Designing a nanobody against a Lachnospiraceae LSM domain protein

The target is an LSM domain-containing protein from Lachnospiraceae: MLNEMEMKMHQAFGKDVRVTCKDGTVIEGHCTDFIQAIDNEPEVTEIGVLRGTMNLVGITEPEIEKIEYLD

The starting binder is a 118-residue nanobody: QVKLEESGGGLVQAGGSLRLSCAASGRTDGLRFMGWFRQTPGKERELVAAIFWFADRTHYADSVKGRFTISRDNAKSTVYLQMNSLKPEDTAVYYCAAWDRRIRGYYWGPGTQVTVSS

Computed backbone of the complex, before any changes:
């Protein structure tokens, strides 16, 4: 079962998002990947966010402060 | 520190195949995904393919879908790019890249030239 942040990460898949990380970093792009914790190592939920067409970034659940869904 | 070492580039006729390899060494436990970018003179590097290190997720640029296949061998800390049905427009320097959560950025290999003649 997904916790509250993991549900927000799942809902981000396929959408444009702005992710604010706990260290203040802001990542804005299209969420192209959702990886459930059980399918990952370490066992944490992770999203892939494509910034523009050229810059894929990976963000794990513990790093995330909030997710905003953009148009 | 993560070091990426590429191999497998070269000259090939259109329609031919090449297989690129990239081995990662050093502190690889922060890596989330690895892949390949390519760059032609005067243009920015563009993502070609990526594979998540611990999950069944891959990405391909539209221009290479169906022709290129990315794969990984976690035991060897290596990713491979099988490039089939090569076209002259695939000519570029190909860079291995690895996204590291700790630096929130990419480590890059030195690049390998792929030249596809018509």
């Amino acid at each position: 079962m997904l916790n509250e942040m993991e549900m927000k990460m799942h809902q981000a898949f396929g959408k444009d998002v702005r992710v604010t990380c706990k260290d203040g970093t802001v990542i804005e792009g299209h969420c192209t990947d959702f990886i459930q914790a059980i399918d990952n190592e370490p066992e944490v939920t992770e999203i892939g966010v494509l910034r523009g067409t050229m810059n894929l970034v990976g963000i794990t659940e513990p790093e995330i402060e909030k997710i905003e869904y953009l148009d | 520190q993560v070091k990426l070492e590429e191999s497998g580039g070269g000259l090939v006729q259109a329609g031919g195949s090449l297989r690129l390899s990239c081995a990662a060494s050093g502190r690889t436990d922060g890596l989330r995904f690895m892949g390949w970018f390519r760059q032609t003179p005067g243009k920015e590097r563009e993502l070609v393919a990526a594979i998540f290190w611990f999950a069944d997720r891959t990405h391909y640029a539209d221009s290479v879908k169906g022709r290129f296949t990315i794969s990984r061998d976690n035991a060897k800390s290596t990713v491979y790019l099988q490039m089939n049905s090569l076209k002259p427009e695939d000519t570029a320097v190909y860079y291995c890249a690895a996204w590291d959560r700790r630096i929130r950025g990419y480590y890059w290999g030195p690049g390998t030239q792929v030249t596809v003649s018509s």

The site combines the target's strand residues Thr32 to Ile35 and Leu56 to Gly58 with a loop carrying Asn40 and Glu41. It is rich in acids, including Asp23, Asp33, Glu46 and Glu63, which the nanobody meets with arginines. Numbering runs sequentially along each chain, without an antibody scheme. All structures and binding effects here are model predictions, and experiments might show otherwise. Each design makes substitutions in the template, the best binder so far.

The first design changes arginine 57 to tyrosine in CDR2 and tryptophan 99 to asparagine in CDR3. Arg57 pairs with the target's Asp33, hydrogen-bonds to its Thr32 backbone and touches Ile35, while Trp99 covers the target's Val57 and Gly58. By the model, this design is less likely to bind. It has no reliable placement, perhaps because a salt bridge and a broad ring go together.

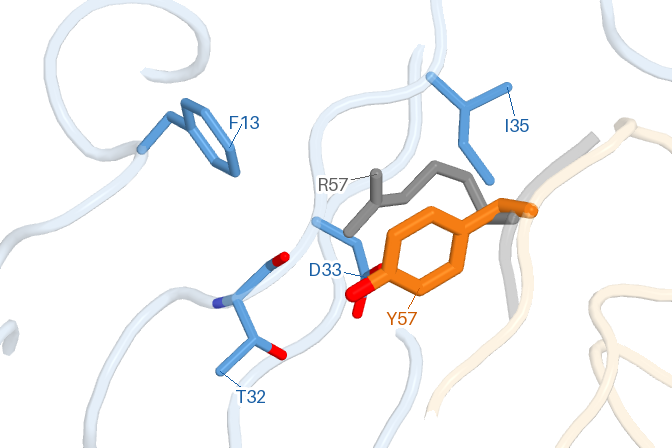
Arginine 57 to tyrosine, overlaid on the earlier pose near target Thr32, Asp33 and Ile35, with the old side chain gray, the new orange and the target blue. These views use one predicted model apiece and draw its polar contacts as dashes; some don't hold up in repeat predictions, and the text doesn't count them.

Next, arginine 32 goes to threonine in CDR1 and alanine 50 to proline in CDR2. Arg32 engages the target's Asn40, Glu41 and Glu46, and Ala50 grazes its Leu56. Predicted binding is much tighter, and this becomes the template. The threonine hydrogen-bonds to Glu46, the proline rests on Leu56, and framework Leu47 joins the interface. The binder's Arg101, previously against the target's Glu63, now takes Arg32's old partners. Less crowding between arginines or better packing could each explain the gain.

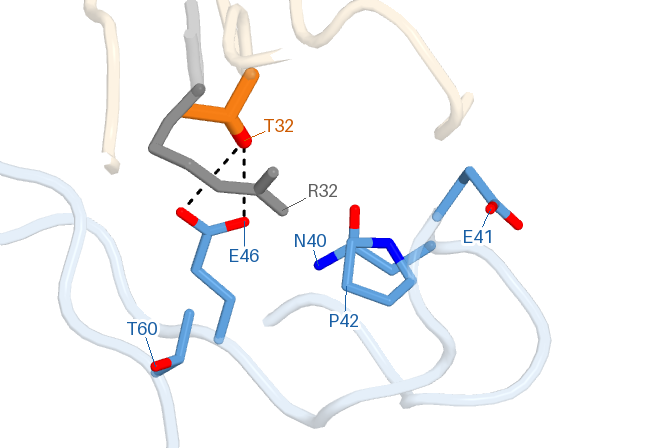
Arginine 32 to threonine, beside target Asn40, Glu41 and Glu46.

Arginine 57 to tyrosine and tryptophan 99 to asparagine are then tried on this template, where Arg57 also reaches the target's Phe13 and Trp99 still covers its Val57 and Gly58. The model finds binding far less likely. No dependable pose emerges, so the new background apparently cannot absorb this pair.

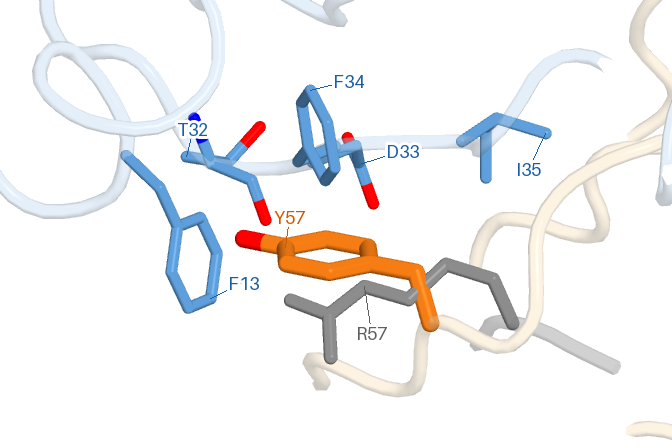
Arginine 57 to tyrosine, overlaid on the earlier pose near target Phe13, Asp33 and Ile35.

Another design takes phenylalanine 54 to glycine and tryptophan 99 to valine. Phe54, in CDR2, leans on the target's Asn40 and Glu41, and Trp99 on its Val57 and Gly58. The chance of binding drops sharply in the model. The pose is uncertain, plausibly because two large rings give way to residues too small to cover the same surface.

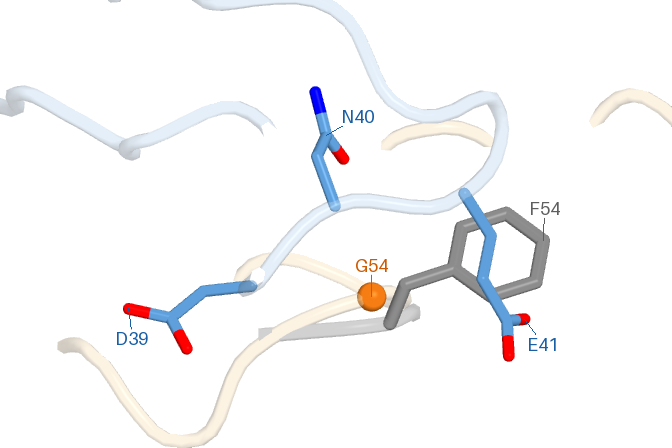
Phenylalanine 54 to glycine, by target Asp39, Asn40 and Glu41.

Alanine 55 to serine comes with tyrosine 106 to aspartate. Ala55 touches the target's Ile35, and Tyr106, in CDR3, hydrogen-bonds to its Leu56 backbone. This pair is predicted to bind much more weakly. The binder shifts, putting the serine against the target's Asp39 and the aspartate against Asn55 and Leu56. The backbone bond survives, but framework Glu44 and Leu47 lose contacts, possibly without adequate replacement.

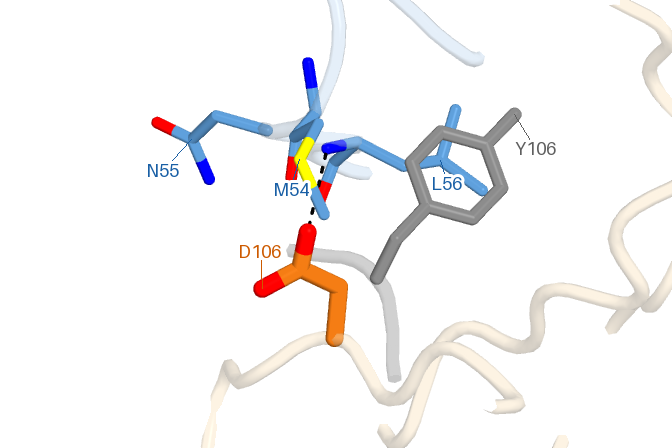
Tyrosine 106 to aspartate near target Asn55 and Leu56, with the old binder overlaid on the new pose.

Phenylalanine 54 to arginine and tyrosine 106 to tryptophan alter the residues on the target's Asn40 and Glu41 and at its Leu56 backbone. Modelled binding is far weaker. Yet the arginine forms a salt bridge with Glu41, and the tryptophan keeps the backbone bond and packs against Leu56. The contacts do not explain the loss.

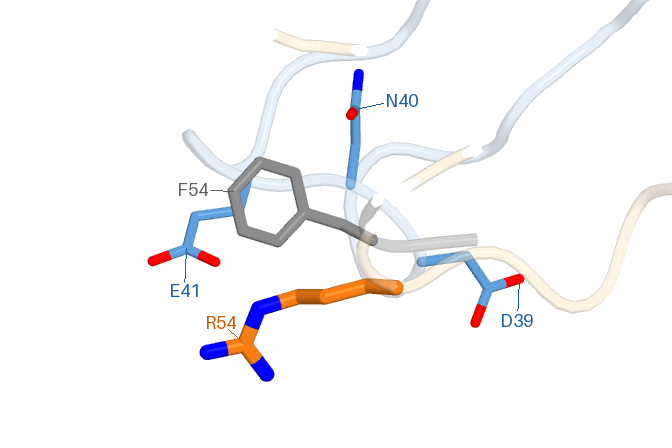
Phenylalanine 54 to arginine, by target Asp39, Asn40 and Glu41.

The same positions, facing the same target loop and strand, now change from phenylalanine 54 to tyrosine and tyrosine 106 to asparagine. By the model, the result is much less likely to bind. In a shifted pose, the tyrosine touches the target's Glu41 but not Asn40, and the asparagine still bonds to Leu56. Framework Glu44 and Leu47 lose contacts, which may contribute.

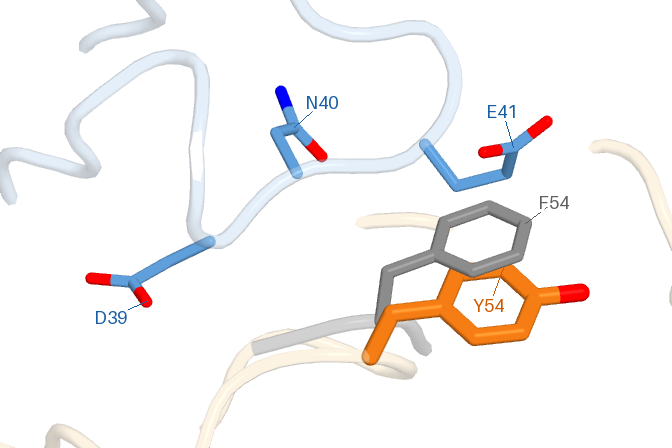
Phenylalanine 54 to tyrosine, next to target Asn40 and Glu41.

Alanine 55 to proline and arginine 57 to methionine both fall in CDR2. Both old residues touch the target's Ile35, and Arg57 pairs with its Asp33. The design is predicted to bind far more weakly. The proline finds no lasting partner, the methionine only brushes the target's Phe34 and Ile35, and the binder's Arg101 loses its salt bridge to Glu46. Polar contacts seem to be surrendered for very little packing.

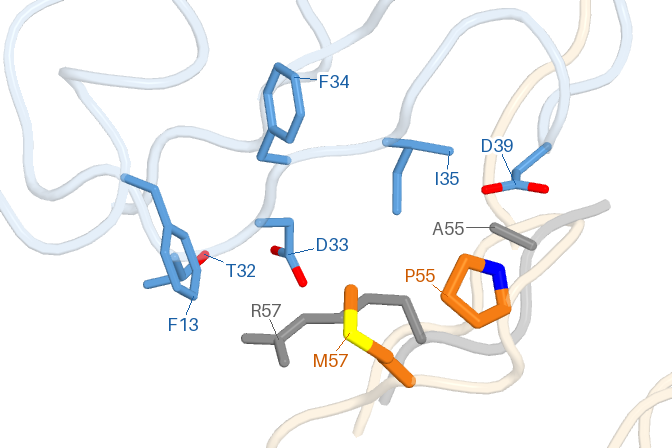
Arginine 57 to methionine and alanine 55 to proline, near target Asp33, Phe34 and Ile35.

Arginine 57 to tyrosine is next paired with tyrosine 106 to asparagine, changing the partners of the target's Asp33 and its Leu56 backbone. Binding becomes much less likely, by the model. The asparagine keeps the backbone bond, but the new tyrosine only packs against the target's Ile35. Nothing appears to replace the arginine's polar contacts, and framework contacts are lost too.

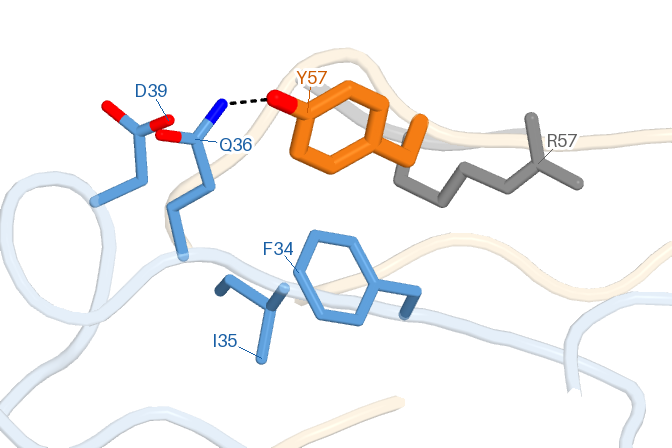
Arginine 57 to tyrosine near target Ile35 and Asp39, with the old binder overlaid on the new pose.

Phenylalanine 33 to alanine, in CDR1, accompanies arginine 101 to glutamine, in CDR3. Phe33 lies on the target's Leu56, while Arg101 pairs with its Glu46 and hydrogen-bonds to Asn40 and the Glu41 backbone. The model makes this design far less likely to bind. It cannot be placed with confidence, and either the missing ring or the missing charge could be responsible.

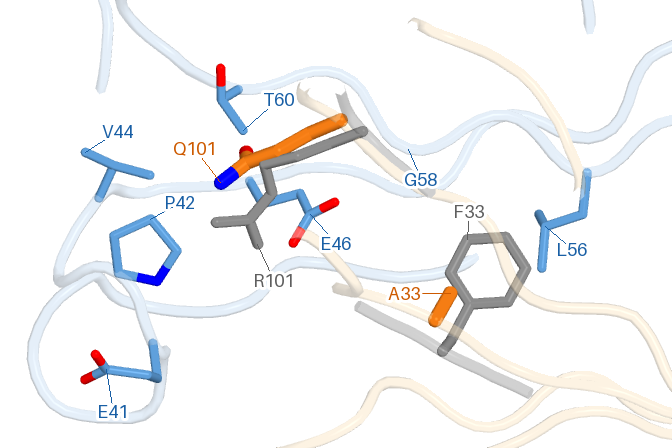
Arginine 101 to glutamine and phenylalanine 33 to alanine, around target Glu41, Glu46 and Leu56.

Then come histidine 59 to aspartate and arginine 101 to histidine. His59, in CDR2, hydrogen-bonds to the target's Thr32 and Asp33, and Arg101 holds its Glu46. The predicted likelihood of binding falls steeply, and no convincing pose results. An aspartate would probably repel Asp33, while histidine lacks arginine's reach and dependable charge.

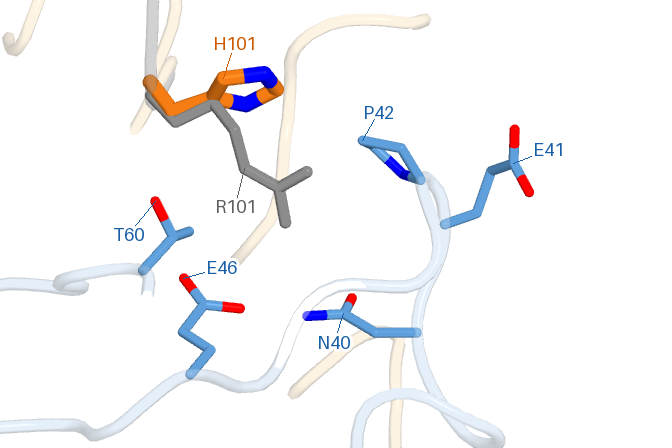
Arginine 101 to histidine, overlaid on the earlier pose near target Asn40, Glu41 and Glu46.

Proline 50 to arginine and tyrosine 106 to phenylalanine both concern the target's Leu56, which Pro50 touches and whose backbone bonds to Tyr106. Binding is far less likely in the model, and the placement is unresolved. A long, charged arginine may not fit where alanine and proline do, though the other substitution cannot be cleared.

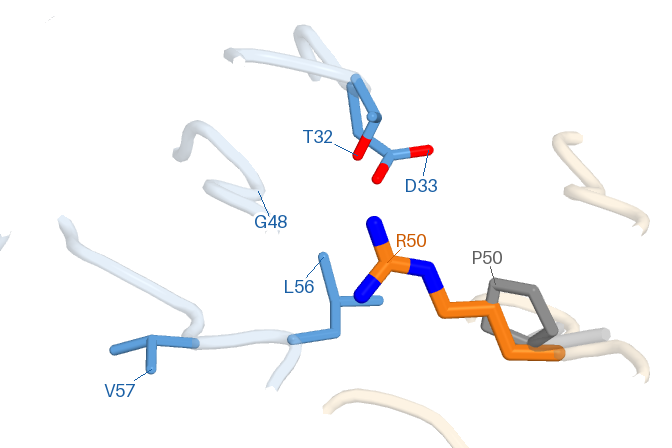
Proline 50 to arginine, overlaid on the earlier pose near target Asp33, Gly48 and Leu56.

Arginine 57 to tyrosine is now combined with tyrosine 106 to aspartate. Arg57 contacts the target's Phe13, Thr32, Asp33 and Ile35, and Tyr106 its Leu56 backbone. This design is predicted to bind much more tightly and becomes the template. The pose shifts, letting Tyr57 lie against the target's Phe34, Ile35 and Asp39 and hydrogen-bond to Asp39 and the Gln36 backbone. Asp106 bonds to the target's Asn55, and the binder's Phe33 gains Asp33, Ile35 and Ile47 as neighbours. Each substitution appeared earlier in poorer designs, so the two may work jointly, with the new packing outweighing some lost framework contacts.

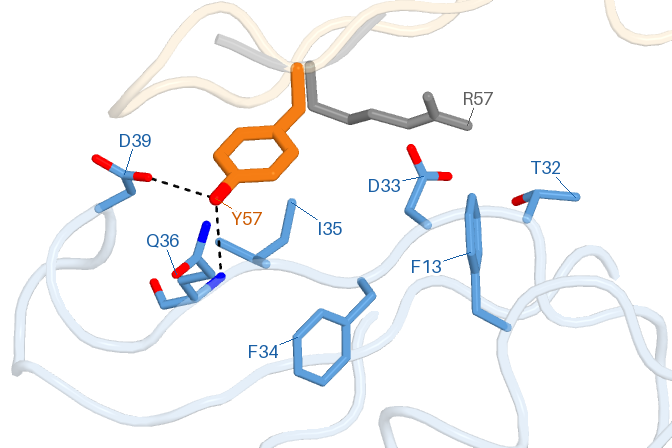
Arginine 57 to tyrosine, among target Phe34, Ile35, Gln36 and Asp39.

On this template, tyrosine 57 goes to methionine and arginine 101 to lysine. Tyr57 bonds to the target's Gln36 and Asp39, and Arg101 to its Asn40, Glu41 and Glu46. Predicted binding weakens greatly. Methionine keeps the packing on Phe34 and Ile35 without the hydrogen bonds, and lysine keeps the Glu41 bond but loses Asn40 and Glu46. Hydrophobicity and charge seem insufficient without the right polar geometry.

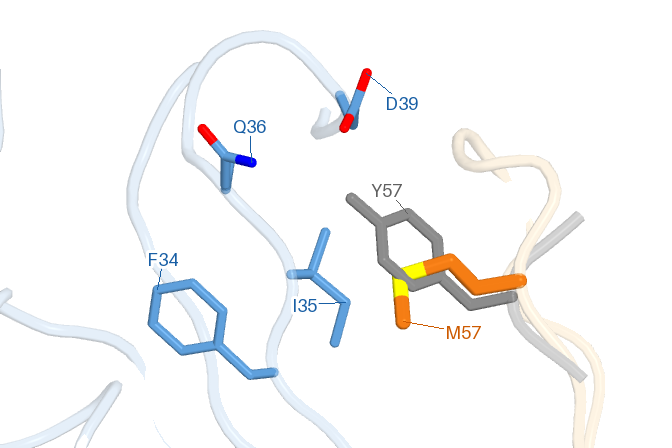
Tyrosine 57 to methionine, among target Phe34, Ile35, Gln36 and Asp39.

Phenylalanine 52 to asparagine and histidine 59 to asparagine follow, both in CDR2. Phe52 spans the target's Ile35, Asn40 and Glu46, and His59 bonds to its Thr32 and Asp33. The model rates binding much less likely. The binder moves, with Asn52 scarcely reaching Ile35 and Asn59 lying on the target's Phe13. The smaller amides probably cannot maintain the rings' contacts.

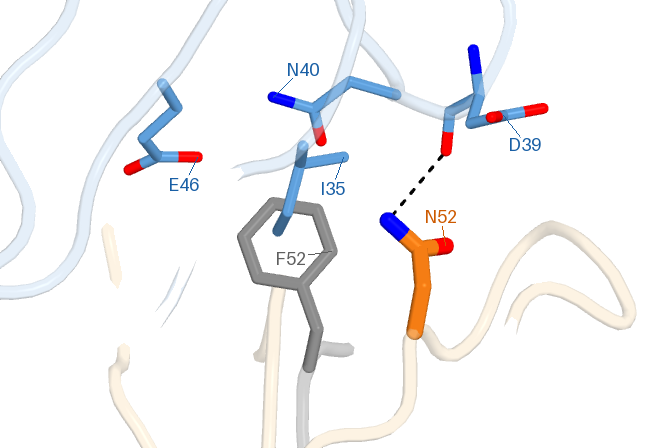
Phenylalanine 52 to asparagine, near target Ile35, Asn40 and Glu46.

Phenylalanine 54 to leucine is tested with tyrosine 57 to tryptophan. Phe54 rests on the target's Glu41, and Tyr57 reaches from its Phe34 to Asp39. Much weaker binding is predicted. The leucine only skims Asp39 and Glu41, and the tryptophan hardly meets Phe34. A larger ring without the hydroxyl seems a poor match here.

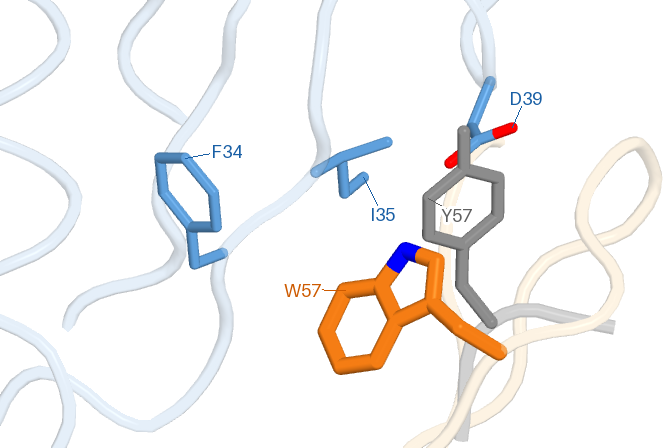
Tyrosine 57 to tryptophan near target Phe34, Ile35 and Asp39, with the old binder overlaid on the new pose.

Phenylalanine 52 to leucine and tryptophan 99 to asparagine replace the rings over the target's Ile35, Asn40 and Glu46 and its Val57 and Gly58. This design is far less likely to bind, by the model. Leucine retains only Ile35, asparagine only Val57, and framework Arg45 loses its backbone bonds to the target. Reduced coverage is a likely cause.

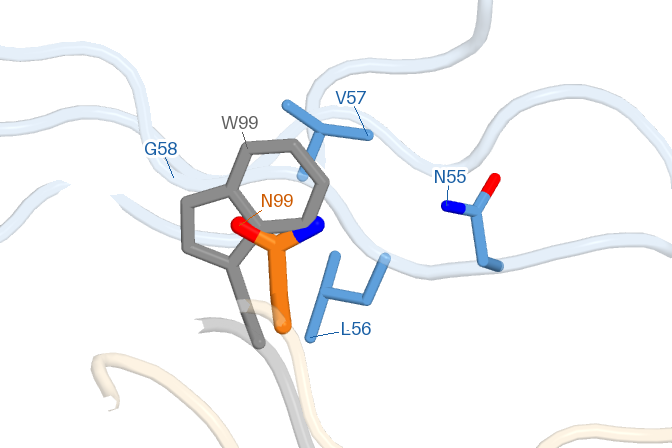
Tryptophan 99 to asparagine, over target Val57 and Gly58.

Phenylalanine 52 to asparagine is also paired with arginine 104 to asparagine. Phe52 covers the target's Ile35, Asn40 and Glu46, while Arg104, in CDR3, bridges its Asp23 and Glu63. The prediction is for much weaker binding. The pose moves, Asn52 keeps only Ile35, and Asn104 has no stable partner, presumably being too short and neutral to hold the acids.

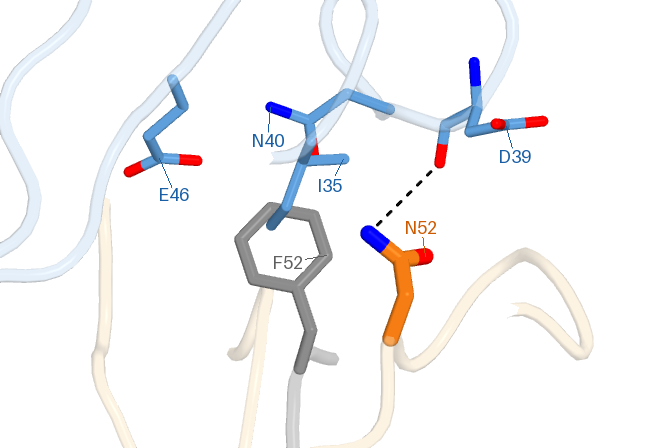
Phenylalanine 52 to asparagine, beside target Ile35, Asn40 and Glu46.

The best design carries arginine 32 to threonine, alanine 50 to proline, arginine 57 to tyrosine and tyrosine 106 to aspartate. It has a confidently modelled interface and is predicted to bind much more tightly than the start: QVKLEESGGGLVQAGGSLRLSCAASGRTDGLTFMGWFRQTPGKERELVAPIFWFADYTHYADSVKGRFTISRDNAKSTVYLQMNSLKPEDTAVYYCAAWDRRIRGDYWGPGTQVTVSS

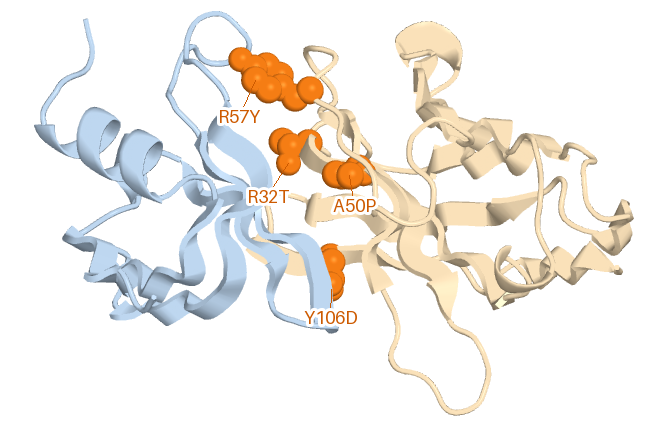
The whole final complex, target pale blue and binder pale orange, with side chains that differ from the start as orange spheres.

Since substitutions always come in pairs, single-position preferences remain inferences. The predictions favor aromatic coverage of this target: the binder's Phe33 across the strands, Phe52 over Ile35, Phe54 against Glu41 and Trp99 over Val57 and Gly58. They favor arginine at 101 for the target's Glu46 and at 104 for its Asp23 and Glu63, and histidine at 59 for its Asp33. Compact Thr32 and Pro50 do well together, as do Tyr57, reaching the target's Asp39, and Asp106, reaching its Asn55. The framework also contributes, with Phe37 and Leu47 on the target's Leu50 and Arg45 bonding to its backbone at Thr53 and Met54. The predictions discourage shrinking the retained rings, replacing Arg101 even with lysine, placing an acid opposite Asp33, or assuming that another arginine will help simply because the surface is acidic.